Student: The target is a minor capsid protein from Heyndrickxia: MMPHTVQLQSYSGSSRYGESYADPVTITHVRVVPKSQLKTQLTFGFNAETIDFASMLFIDVSTSKQITDGAEQDLKIVPKEKDKVIFKGKEYVIQSADELLAGDKVHHYECGLNGV

The starting binder is an antibody Fv: VH: QVQLQQSDAELVKPGASVKISCKASGYTFTNFYMHWAKQKPEQGLEWIGYIDPDDGNTKYNEKFKGKATLTADKSSSTAYMQLNSLTSEDSAVYFCKRNGPRHWGQGTTLTVSS VL: DIQMTQSPASLSVSVGETVTITCRASENVSKLFAWYQQKQGKSPQLLVYAASTLADGVPSRFSGSGSGTQYSLKINSLQSEDFGSYYCQHNRSNTWTFGGGTRLEIK

A model of the two together, with the target as the first chain:
């Protein structure tokens, strides 16, 4: 079930004037799962790293759509680390963005989000 | 700032082909489909089709299949439309437009003169 | 393909009047819908997107409404600079259709 909608602003660089981002693009048919609903493993020791996420964002290449000012198209934007995500008025930064493949093609993205 | 700069007006003979360019700047070219539209003088707009600049995939309005061929060059951020077997019915202004309602090219006037 | 029926095809009105232009889509377009104004010799200019959101710099006398298959553009208190052509467009499913246009002329 992919019931959610987010805005994504691709990170475009850093300068002496601060961080810059592309204009927002709306991505529909995504899923945002808060930390309280995730199966979180805490690993004690140094053989694993645990990235502490406020939420996980799931984007499905075939199901999710990108919308620019009310114009829909198939998903082409690739979510990346440092991108800004807005969900229900709250800002997040993508801390990790994993591609999950089906054959040679990306099937979906799993993005760890932390609040700003 | 997003800009779409189209090639100059063309005057061509019937039966010829023409290739109109649309150079994009100010955004990631491969993230957005590029659309093309036709407008004859004193007439409405017709959607021709789109190209996905990332993989070259296209979709055409049925009316323009065989007439128009859409391509894109990622390295130059330029979309192209080739129109074949030109007749006077192809005389029009042609626009490129990025997916999204805001950004149109300035238009390229094509005149097919016998 | 989704068909778009725009009406009226032309309209002759006076400054200060209120105008409504309508478009009907042959299928639900889920508010993925835009309205453009076009002056002769110019590219179309965006008025309304996402069915009801006014584009930056567009006067508040313009408004869009609608859902499903039925959409309208309303111009209150028409000004002399509002004469020209108007087009609707759906933006659903990667494909586009424009309405046939409405030419708005001074009475």
């Amino acid at each position: 079930m992919m019931p959610h909608t987010v805005q994504l602003q691709s990170y475009s660089g850093s300068s002496r004037y601060g961080e810059s981002y592309a204009d927002p693009v709306t991505i529909t048919h995504v899923r945002v799962v808060p930390k309280s609903q995730l199966k979180t493993q805490l690993t004690f020791g140094f053989n694993a790293e645990t990235i502490d996420f406020a939420s996980m964002l799931f984007i499905d290449v075939s199901t999710s759509k990108q919308i620019t000012d009310g114009a829909e198209q198939d998903l082409k934007i690739v979510p990346k680390e440092k991108d800004k995500v807005i969900f229900k008025g709250k800002e997040y930064v993508i801390q990790s963005a994993d591609e999950l493949l089906a054959g040679d093609k990306v099937h979906h993205y799993e993005c760890g989000l932390n609040g700003v | 700032q997003v800009q779409l700069q189209q090639s100059d007006a063309e005057l061509v003979k019937p039966g010829a082909s023409v290739k109109i360019s649309c150079k994009a700047s100010g955004y990631t070219f491969t993230n957005f489909y590029m659309h093309w539209a036709k407008q004859k003088p004193e007439q409405g707009l017709e959607w021709i089709g789109y190209i996905d600049p990332d993989d070259g995939n296209t979709k055409y309005n049925e009316k323009f299949k065989g007439k128009a061929t859409l391509t894109a060059d990622k390295s130059s951020s330029t979309a192209y439309m080739q129109l074949n077997s030109l007749t006077s019915e192809d005389s029009a202004v042609y626009f490129c437009k990025r997916n999204g309602p805001r950004h149109w090219g300035q238009g390229t006037t094509l005149t097919v003169s016998s | 393909d989704i068909q778009m029926t725009q009406s009226p095809a032309s309209l002759s009105v006076s400054v200060g009047e209120t105008v409504t232009i309508t478009c009907r889509a042959s299928e639900n377009v889920s508010k993925l819908f835009a309205w453009y104004q076009q002056k002769q010799g110019k590219s179309p200019q965006l008025l309304v997107y996402a069915a009801s959101t006014l584009a930056d710099g567009v006067p508040s006398r313009f408004s869009g409404s609608g859902s499903g298959t039925q959409y309208s553009l309303k111009i209150n208190s028409l000004q002399s600079e509002d004469f020209g052509s108007y087009y609707c467009q759906h933006n659903r499913s990667n494909t586009w259709t424009f309405g046939g246009g409405t030419r708005l002329e001074i009475k």

Where do they meet?

Tutor: Mainly along the target's strands and loops from Gln66 to Val78, including acidic Asp69, Glu72 and Asp74 and basic Lys76. All structures and outcomes here are computed, not measured. Binder residues carry H: or L: for heavy or light chain, and target residues have no prefix. Numbering is sequential along each chain.

Student: Take H:Y33D/H:D54E. In CDR-H1, H:Tyr33 lies against Gln73 and Lys76 and hydrogen-bonds to Asp74, while H:Asp54 in CDR-H2 salt-bridges Lys76. Is this variant predicted to be stronger?

Tutor: No, far weaker. H:Asp33 keeps only a backbone hydrogen bond to Gln73, and H:Glu54 loses Lys76 despite keeping the charge. Losing the ring and putting an acid near Asp74 may also hurt.

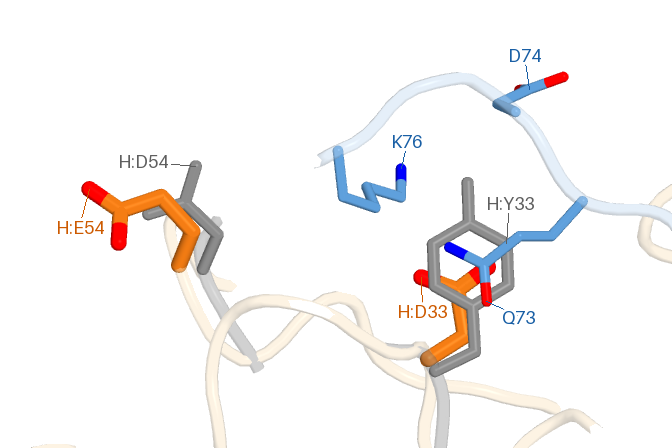
H:Y33D/H:D54E beside Gln73, Asp74 and Lys76, with old side chains gray, new ones orange and target residues blue. Only one of the repeated predictions is pictured each time, with dashes for its possible hydrogen bonds; the text counts only contacts that most of the models share.

Student: In CDR-L1, L:Val29 has no steady contact, and the backbone of L:Ser93 in CDR-L3 bonds to Glu72. Is L:V29I/L:S93N modelled to bind more tightly than the start?

Tutor: Yes, more tightly, so it becomes the template for further swaps. The contacts at both positions stay the same and don't explain the gain.

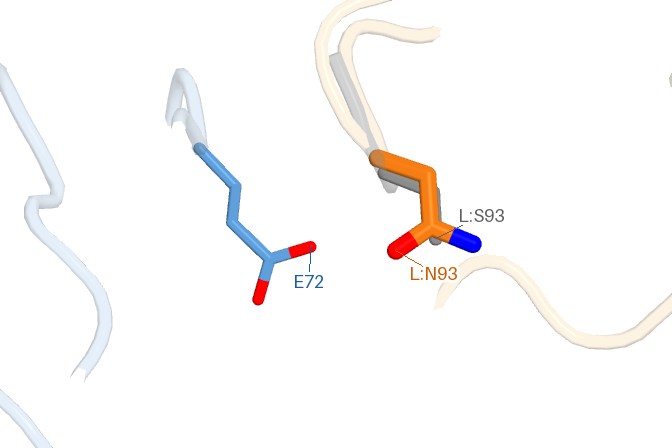
L:S93N beside Glu72.

Student: H:Asn99 in CDR-H3 rests against Gln73. True or false: H:N99L weakens predicted binding.

Tutor: True, greatly. Leucine touches Ala71, Glu72 and Gln73, but L:Asn94 loses its backbone bond with Glu72. A greasy side chain may fit this polar spot poorly, even while touching more residues.

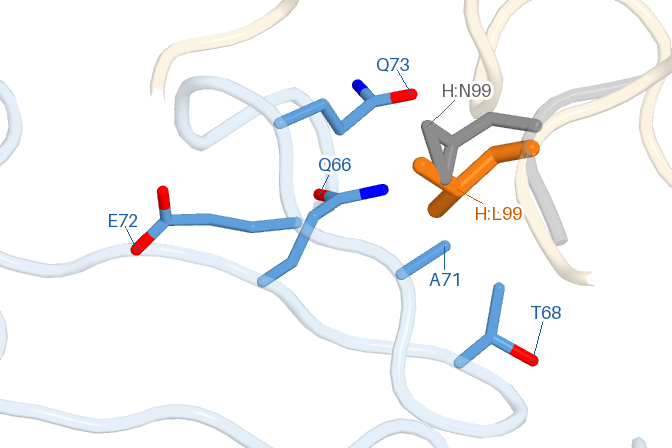
H:N99L among Gln66, Thr68, Ala71, Glu72 and Gln73.

Student: L:Trp96 in CDR-L3 has no lasting target contact. Would L:W96E be a stronger or weaker candidate?

Tutor: Stronger, the prediction suggests, and it joins the template. Glutamate makes no steady contact either, and H:Arg102 loses its packing against Asp69, so the contacts offer no explanation.

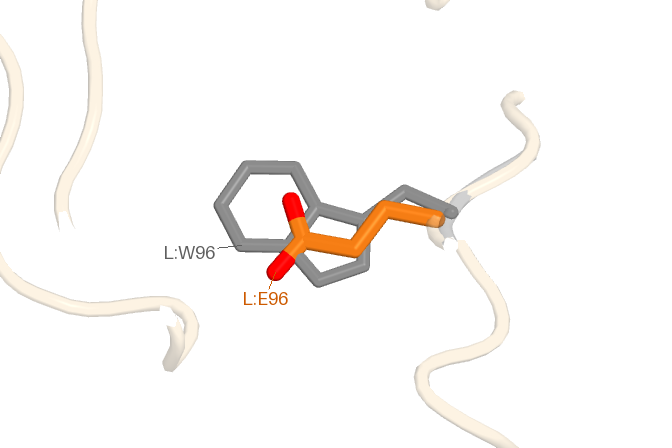
L:W96E, with no target residue near enough to draw.

Student: L:Arg92, also in CDR-L3, only grazes Glu72. Is L:R92K expected to be stronger?

Tutor: No, it should bind about as well, so the template stays. Lysine grazes Glu72 too, plausibly an even trade of positive side chains.

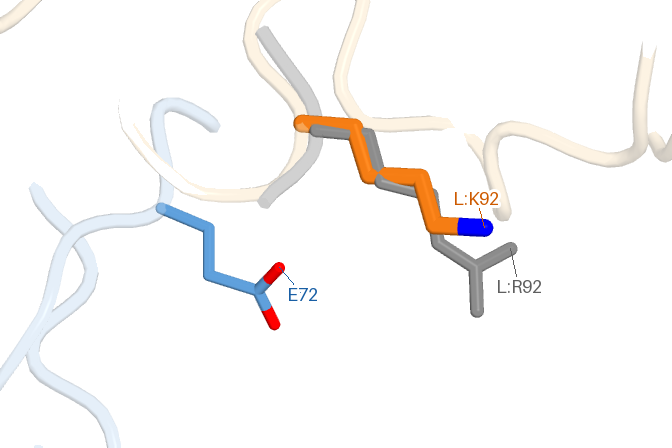
L:R92K beside Glu72.

Student: H:Phe32 in CDR-H1 sits against Val25 and Thr68, and H:Asp54 pairs with Lys76. Does H:F32L/H:D54W bind more tightly in the prediction?

Tutor: No, far less tightly. Leucine merely brushes Gln66, Thr68 and Gln73, and tryptophan finds no steady partner. Aromatic packing and a salt bridge vanish together, so either loss could be responsible.

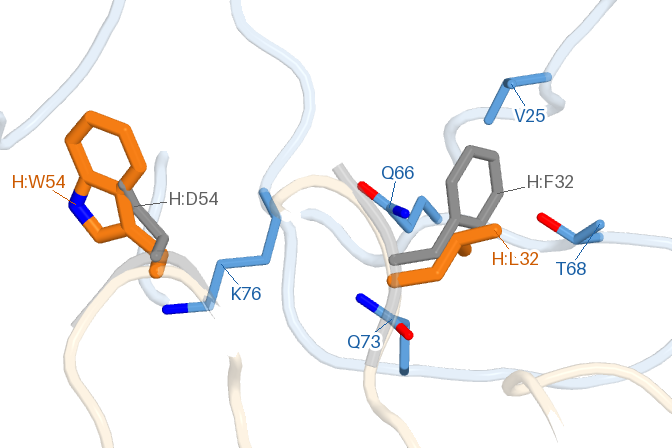
H:F32L/H:D54W with Val25, Gln66, Thr68, Gln73 and Lys76.

Student: H:Asn31 in CDR-H1 touches Ile77 and L:Asn91 in CDR-L3 touches Ala71, their backbones bonding to Gln66 and Glu72 respectively. True or false: H:N31Y/L:N91L weakens predicted binding.

Tutor: False, it strengthens it, and both swaps enter the template. H:Tyr31 keeps the old contacts, lies against Val78, hydrogen-bonds to that residue's backbone, and adds a bond from its own backbone to Gln73. L:Leu91 repeats asparagine's contacts. Tyrosine's longer reach is a plausible cause, though neither swap is tested alone.

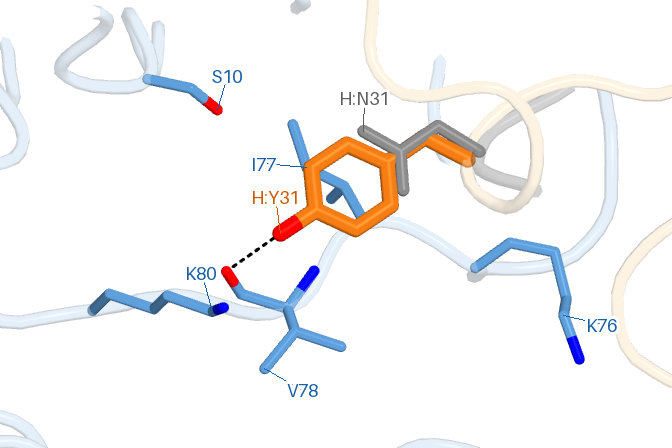
H:N31Y near Ser10, Lys76, Ile77, Val78 and Lys80.

Student: Framework residue L:Tyr49 leans on Asp69. L:Asn94 in CDR-L3 touches Gln73 and bonds to Glu72's backbone and to Asp74's backbone and side chain. Would L:Y49F/L:N94S be stronger or weaker?

Tutor: Neither; it is predicted to be equivalent and isn't kept. Phenylalanine still meets Asp69, serine retains the bonds to the target's backbone, and H:Tyr33 gains packing against Asp74. The hydroxyl of L:Tyr49 and the amide of L:Asn94 look dispensable here.

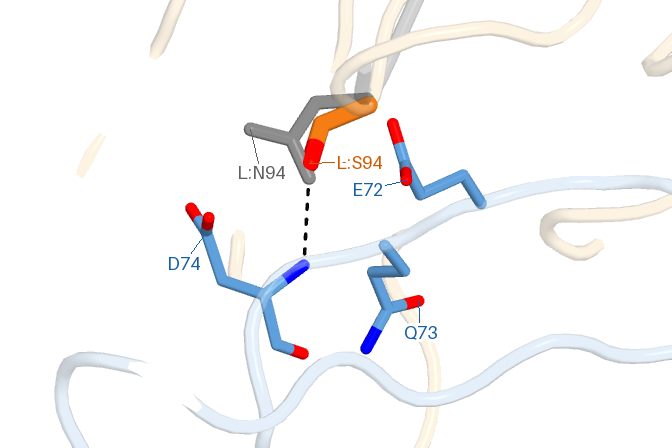
L:N94S beside Glu72, Gln73 and Asp74.

Student: H:Y33R replaces the tyrosine touching Gln73, Asp74 and Lys76. Is it a stronger binder as modelled?

Tutor: No, about the same, so tyrosine stays. Arginine keeps Gln73 and salt-bridges Asp74, while H:Asp55 pairs with Lys76. However, H:Tyr31 and L:Asn94 each lose a backbone bond, so gains and losses may cancel.

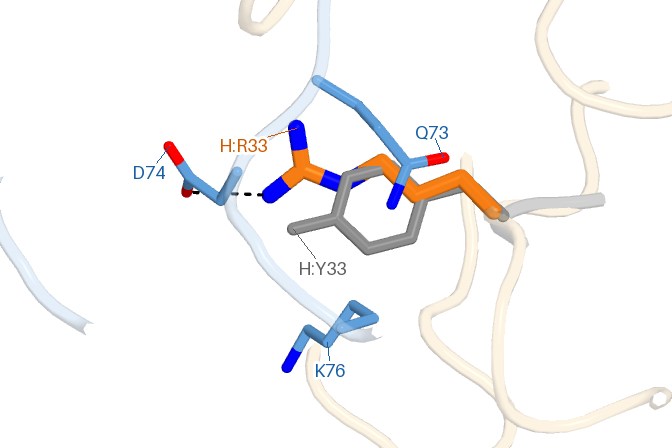
H:Y33R beside Gln73, Asp74 and Lys76.

Student: L:Leu32 in CDR-L1 nestles against Ile67, Gly70 and Glu72. Is L:L32A expected to bind more tightly than the template?

Tutor: No, just as tightly, and it isn't adopted. Alanine only skims Gly70, but L:Arg92 now salt-bridges Glu72, perhaps making up for the lost packing.

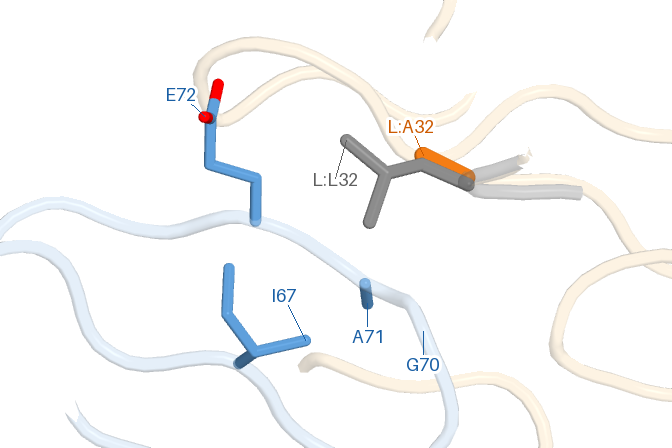
L:L32A with Ile67, Gly70, Ala71 and Glu72.

Student: H:Gly100 in CDR-H3 lightly touches Thr68 and Ala71. True or false: H:G100R weakens predicted binding.

Tutor: True, by a wide margin. The binder can't be placed reliably, so its new contacts are unknown. Possibly there is no room for a long side chain where glycine approaches the target.

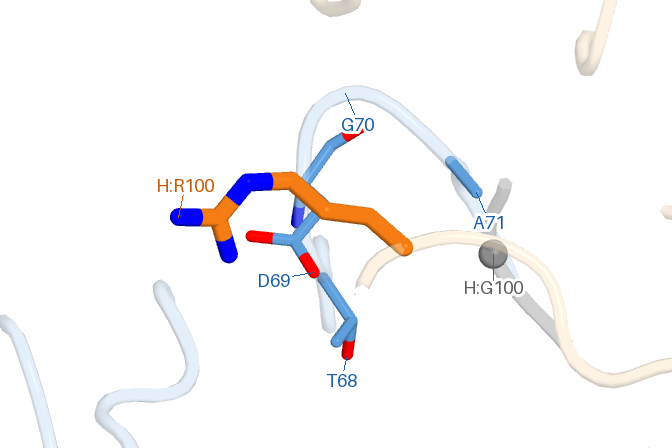
H:G100R laid onto the template's pose, near Thr68, Asp69, Gly70 and Ala71.

Student: H:Tyr31 covers Ile77 and Val78, and H:Asn99 meets Gln73. Would H:Y31G/H:N99L be stronger or weaker?

Tutor: Far weaker, by prediction. Glycine retains only the backbone bond to Gln66, and leucine touches Ala71 and Gln73. H:N99L was already very costly alone, so glycine's share is unclear.

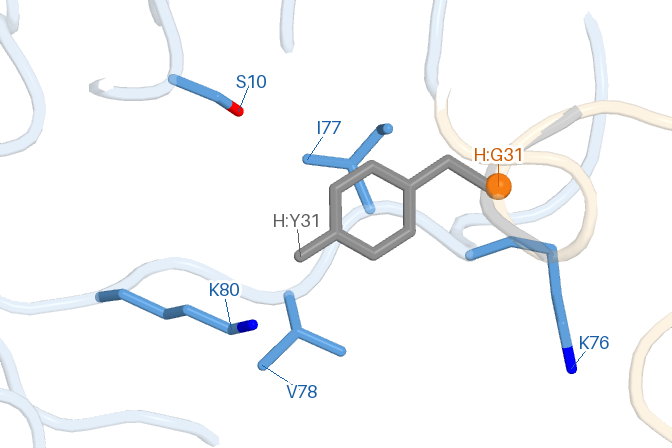
H:Y31G near Ser10, Lys76, Ile77, Val78 and Lys80.

Student: H:Y31G/L:L91N replaces that same tyrosine and restores asparagine where L:Leu91 meets Ala71 and Glu72. Is it predicted to be stronger?

Tutor: No, weaker. L:Asn91 makes the same contacts as leucine, while H:Gly31 loses Gln73, Ile77 and Val78. H:Phe32 picks up Ile77, apparently not enough. This again suggests that the tyrosine matters, without isolating it.

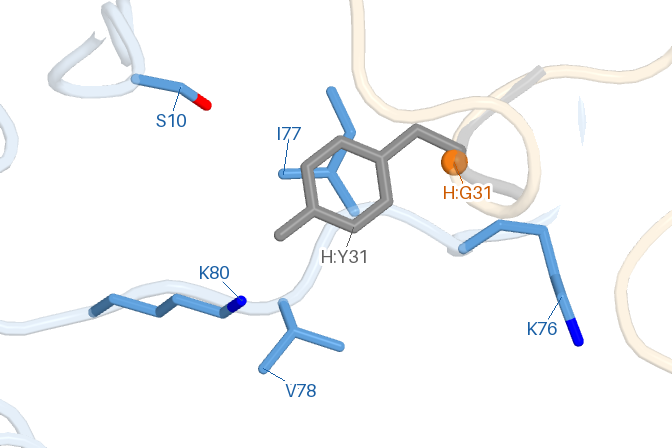
H:Y31G with Ser10, Lys76, Ile77, Val78 and Lys80.

Student: H:Pro101 in CDR-H3 rests on Asp69, and H:Tyr33 spans Gln73, Asp74 and Lys76. Is H:Y33S/H:P101L computed to bind more tightly?

Tutor: No, less tightly. Serine keeps just the backbone bond to Gln73, and L:Asn94 loses its bonds to Asp74. Leucine adds Ala71 and H:Asp55 pairs with Lys76, among other gains, but losing the ring and the hold on Asp74 may outweigh them.

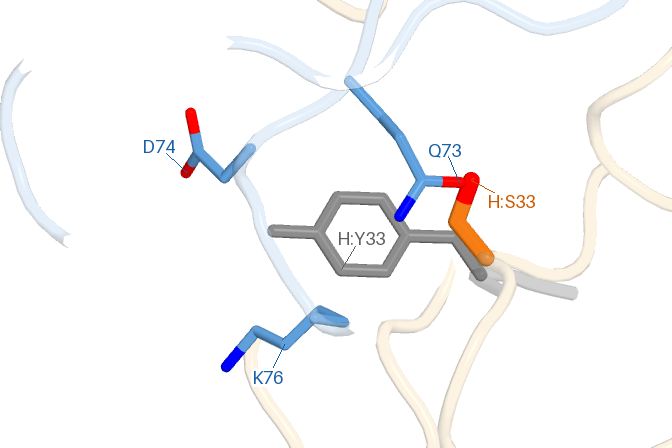
H:Y33S beside Gln73, Asp74 and Lys76.

Student: On the current template, L:Arg92 still just brushes Glu72. True or false: L:R92K weakens binding here.

Tutor: False; predicted binding hardly shifts, and arginine stays. Lysine makes the same marginal contact, so either base seems acceptable.

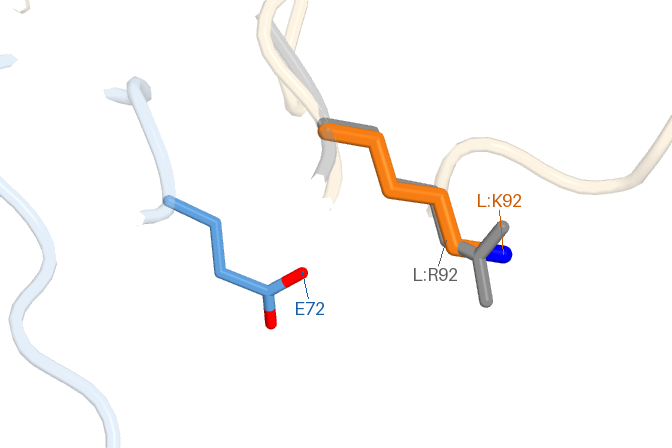
L:R92K next to Glu72.

Student: H:Y31K/H:Y33K replaces both tyrosines facing the stretch from Gln73 to Val78. Would it be stronger or weaker?

Tutor: Far weaker, as modelled. H:Lys33 salt-bridges Asp74, but H:Lys31 makes only a backbone bond to Gln73, H:Phe32 leaves Val25 and Thr68, and H:Asp52 loses its packing against Lys76. A new charge pair apparently can't replace this loop's aromatic contacts.

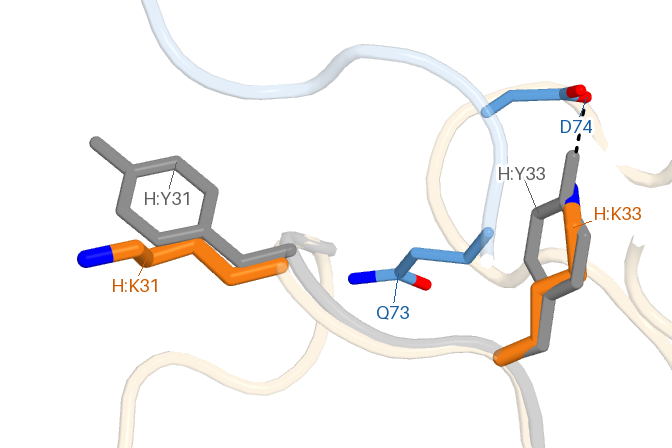
H:Y31K/H:Y33K near Gln73 and Asp74, with the template laid onto the new pose.

Student: L:Leu32 contacts Ile67, Gly70 and Glu72, and L:Ala50 in CDR-L2 skims Asp69 and Gly70. Is L:L32R/L:A50T predicted to be stronger?

Tutor: No, it binds about as well in the prediction and isn't kept. Arginine retains Ile67 and Glu72, threonine bonds to Gly70's backbone, and L:Arg92 salt-bridges Glu72. The new polar contacts may only repay the cost of shedding water.

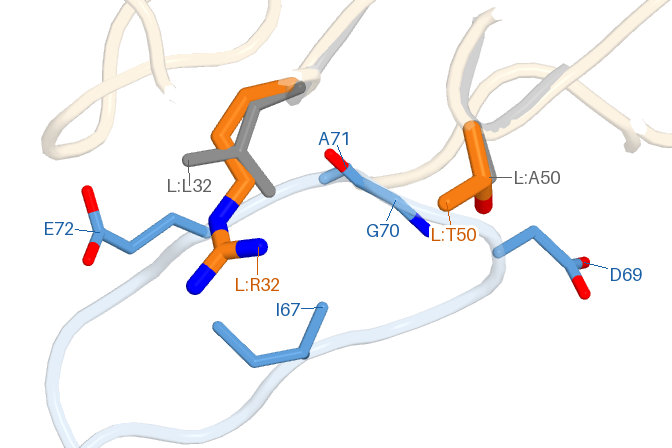
L:L32R/L:A50T with Ile67, Asp69, Gly70, Ala71 and Glu72.

Student: Which design comes out best overall?

Tutor: The template carrying H:N31Y/L:V29I/L:N91L/L:S93N/L:W96E. Its interface is confidently modelled, and it is predicted to bind far better than the start: VH: QVQLQQSDAELVKPGASVKISCKASGYTFTYFYMHWAKQKPEQGLEWIGYIDPDDGNTKYNEKFKGKATLTADKSSSTAYMQLNSLTSEDSAVYFCKRNGPRHWGQGTTLTVSS VL: DIQMTQSPASLSVSVGETVTITCRASENISKLFAWYQQKQGKSPQLLVYAASTLADGVPSRFSGSGSGTQYSLKINSLQSEDFGSYYCQHLRNNTETFGGGTRLEIK

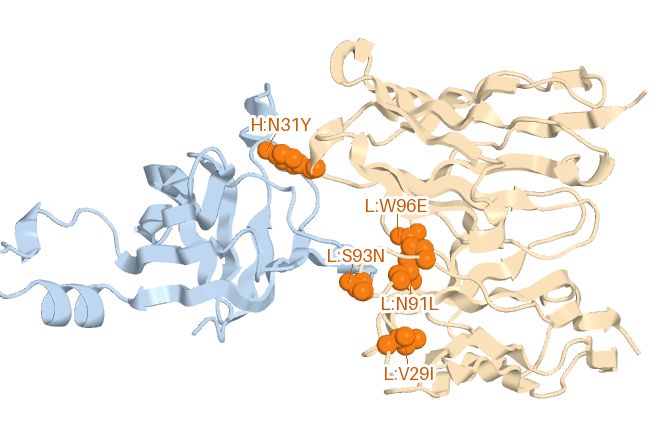
The final complex, with the target pale blue, the binder pale orange and side chains that differ from the start as orange spheres.

Student: So what does this target want from a binder?

Tutor: The predictions favor an aromatic CDR-H1, with H:Tyr31 against Ile77 and Val78, H:Phe32 against Val25 and Thr68, and tyrosine or arginine at H:33 reaching Gln73 and Asp74. The favored design matches charges, with H:Asp52 and H:Asp54 at Lys76 and H:Arg102 at Asp69, and holds Glu72 through the CDR-L3 backbone. Glutamate at L:96 and the pair L:Ile29 and L:Asn93 are also favored, for unclear reasons.

Positions L:32, L:49, L:50, L:92 and L:94 tolerate the swaps tried. The predictions argue against leucine at H:99, arginine in place of H:Gly100, and combinations that strip CDR-H1 of its packing or also replace H:Asp54, even when contacts appear elsewhere.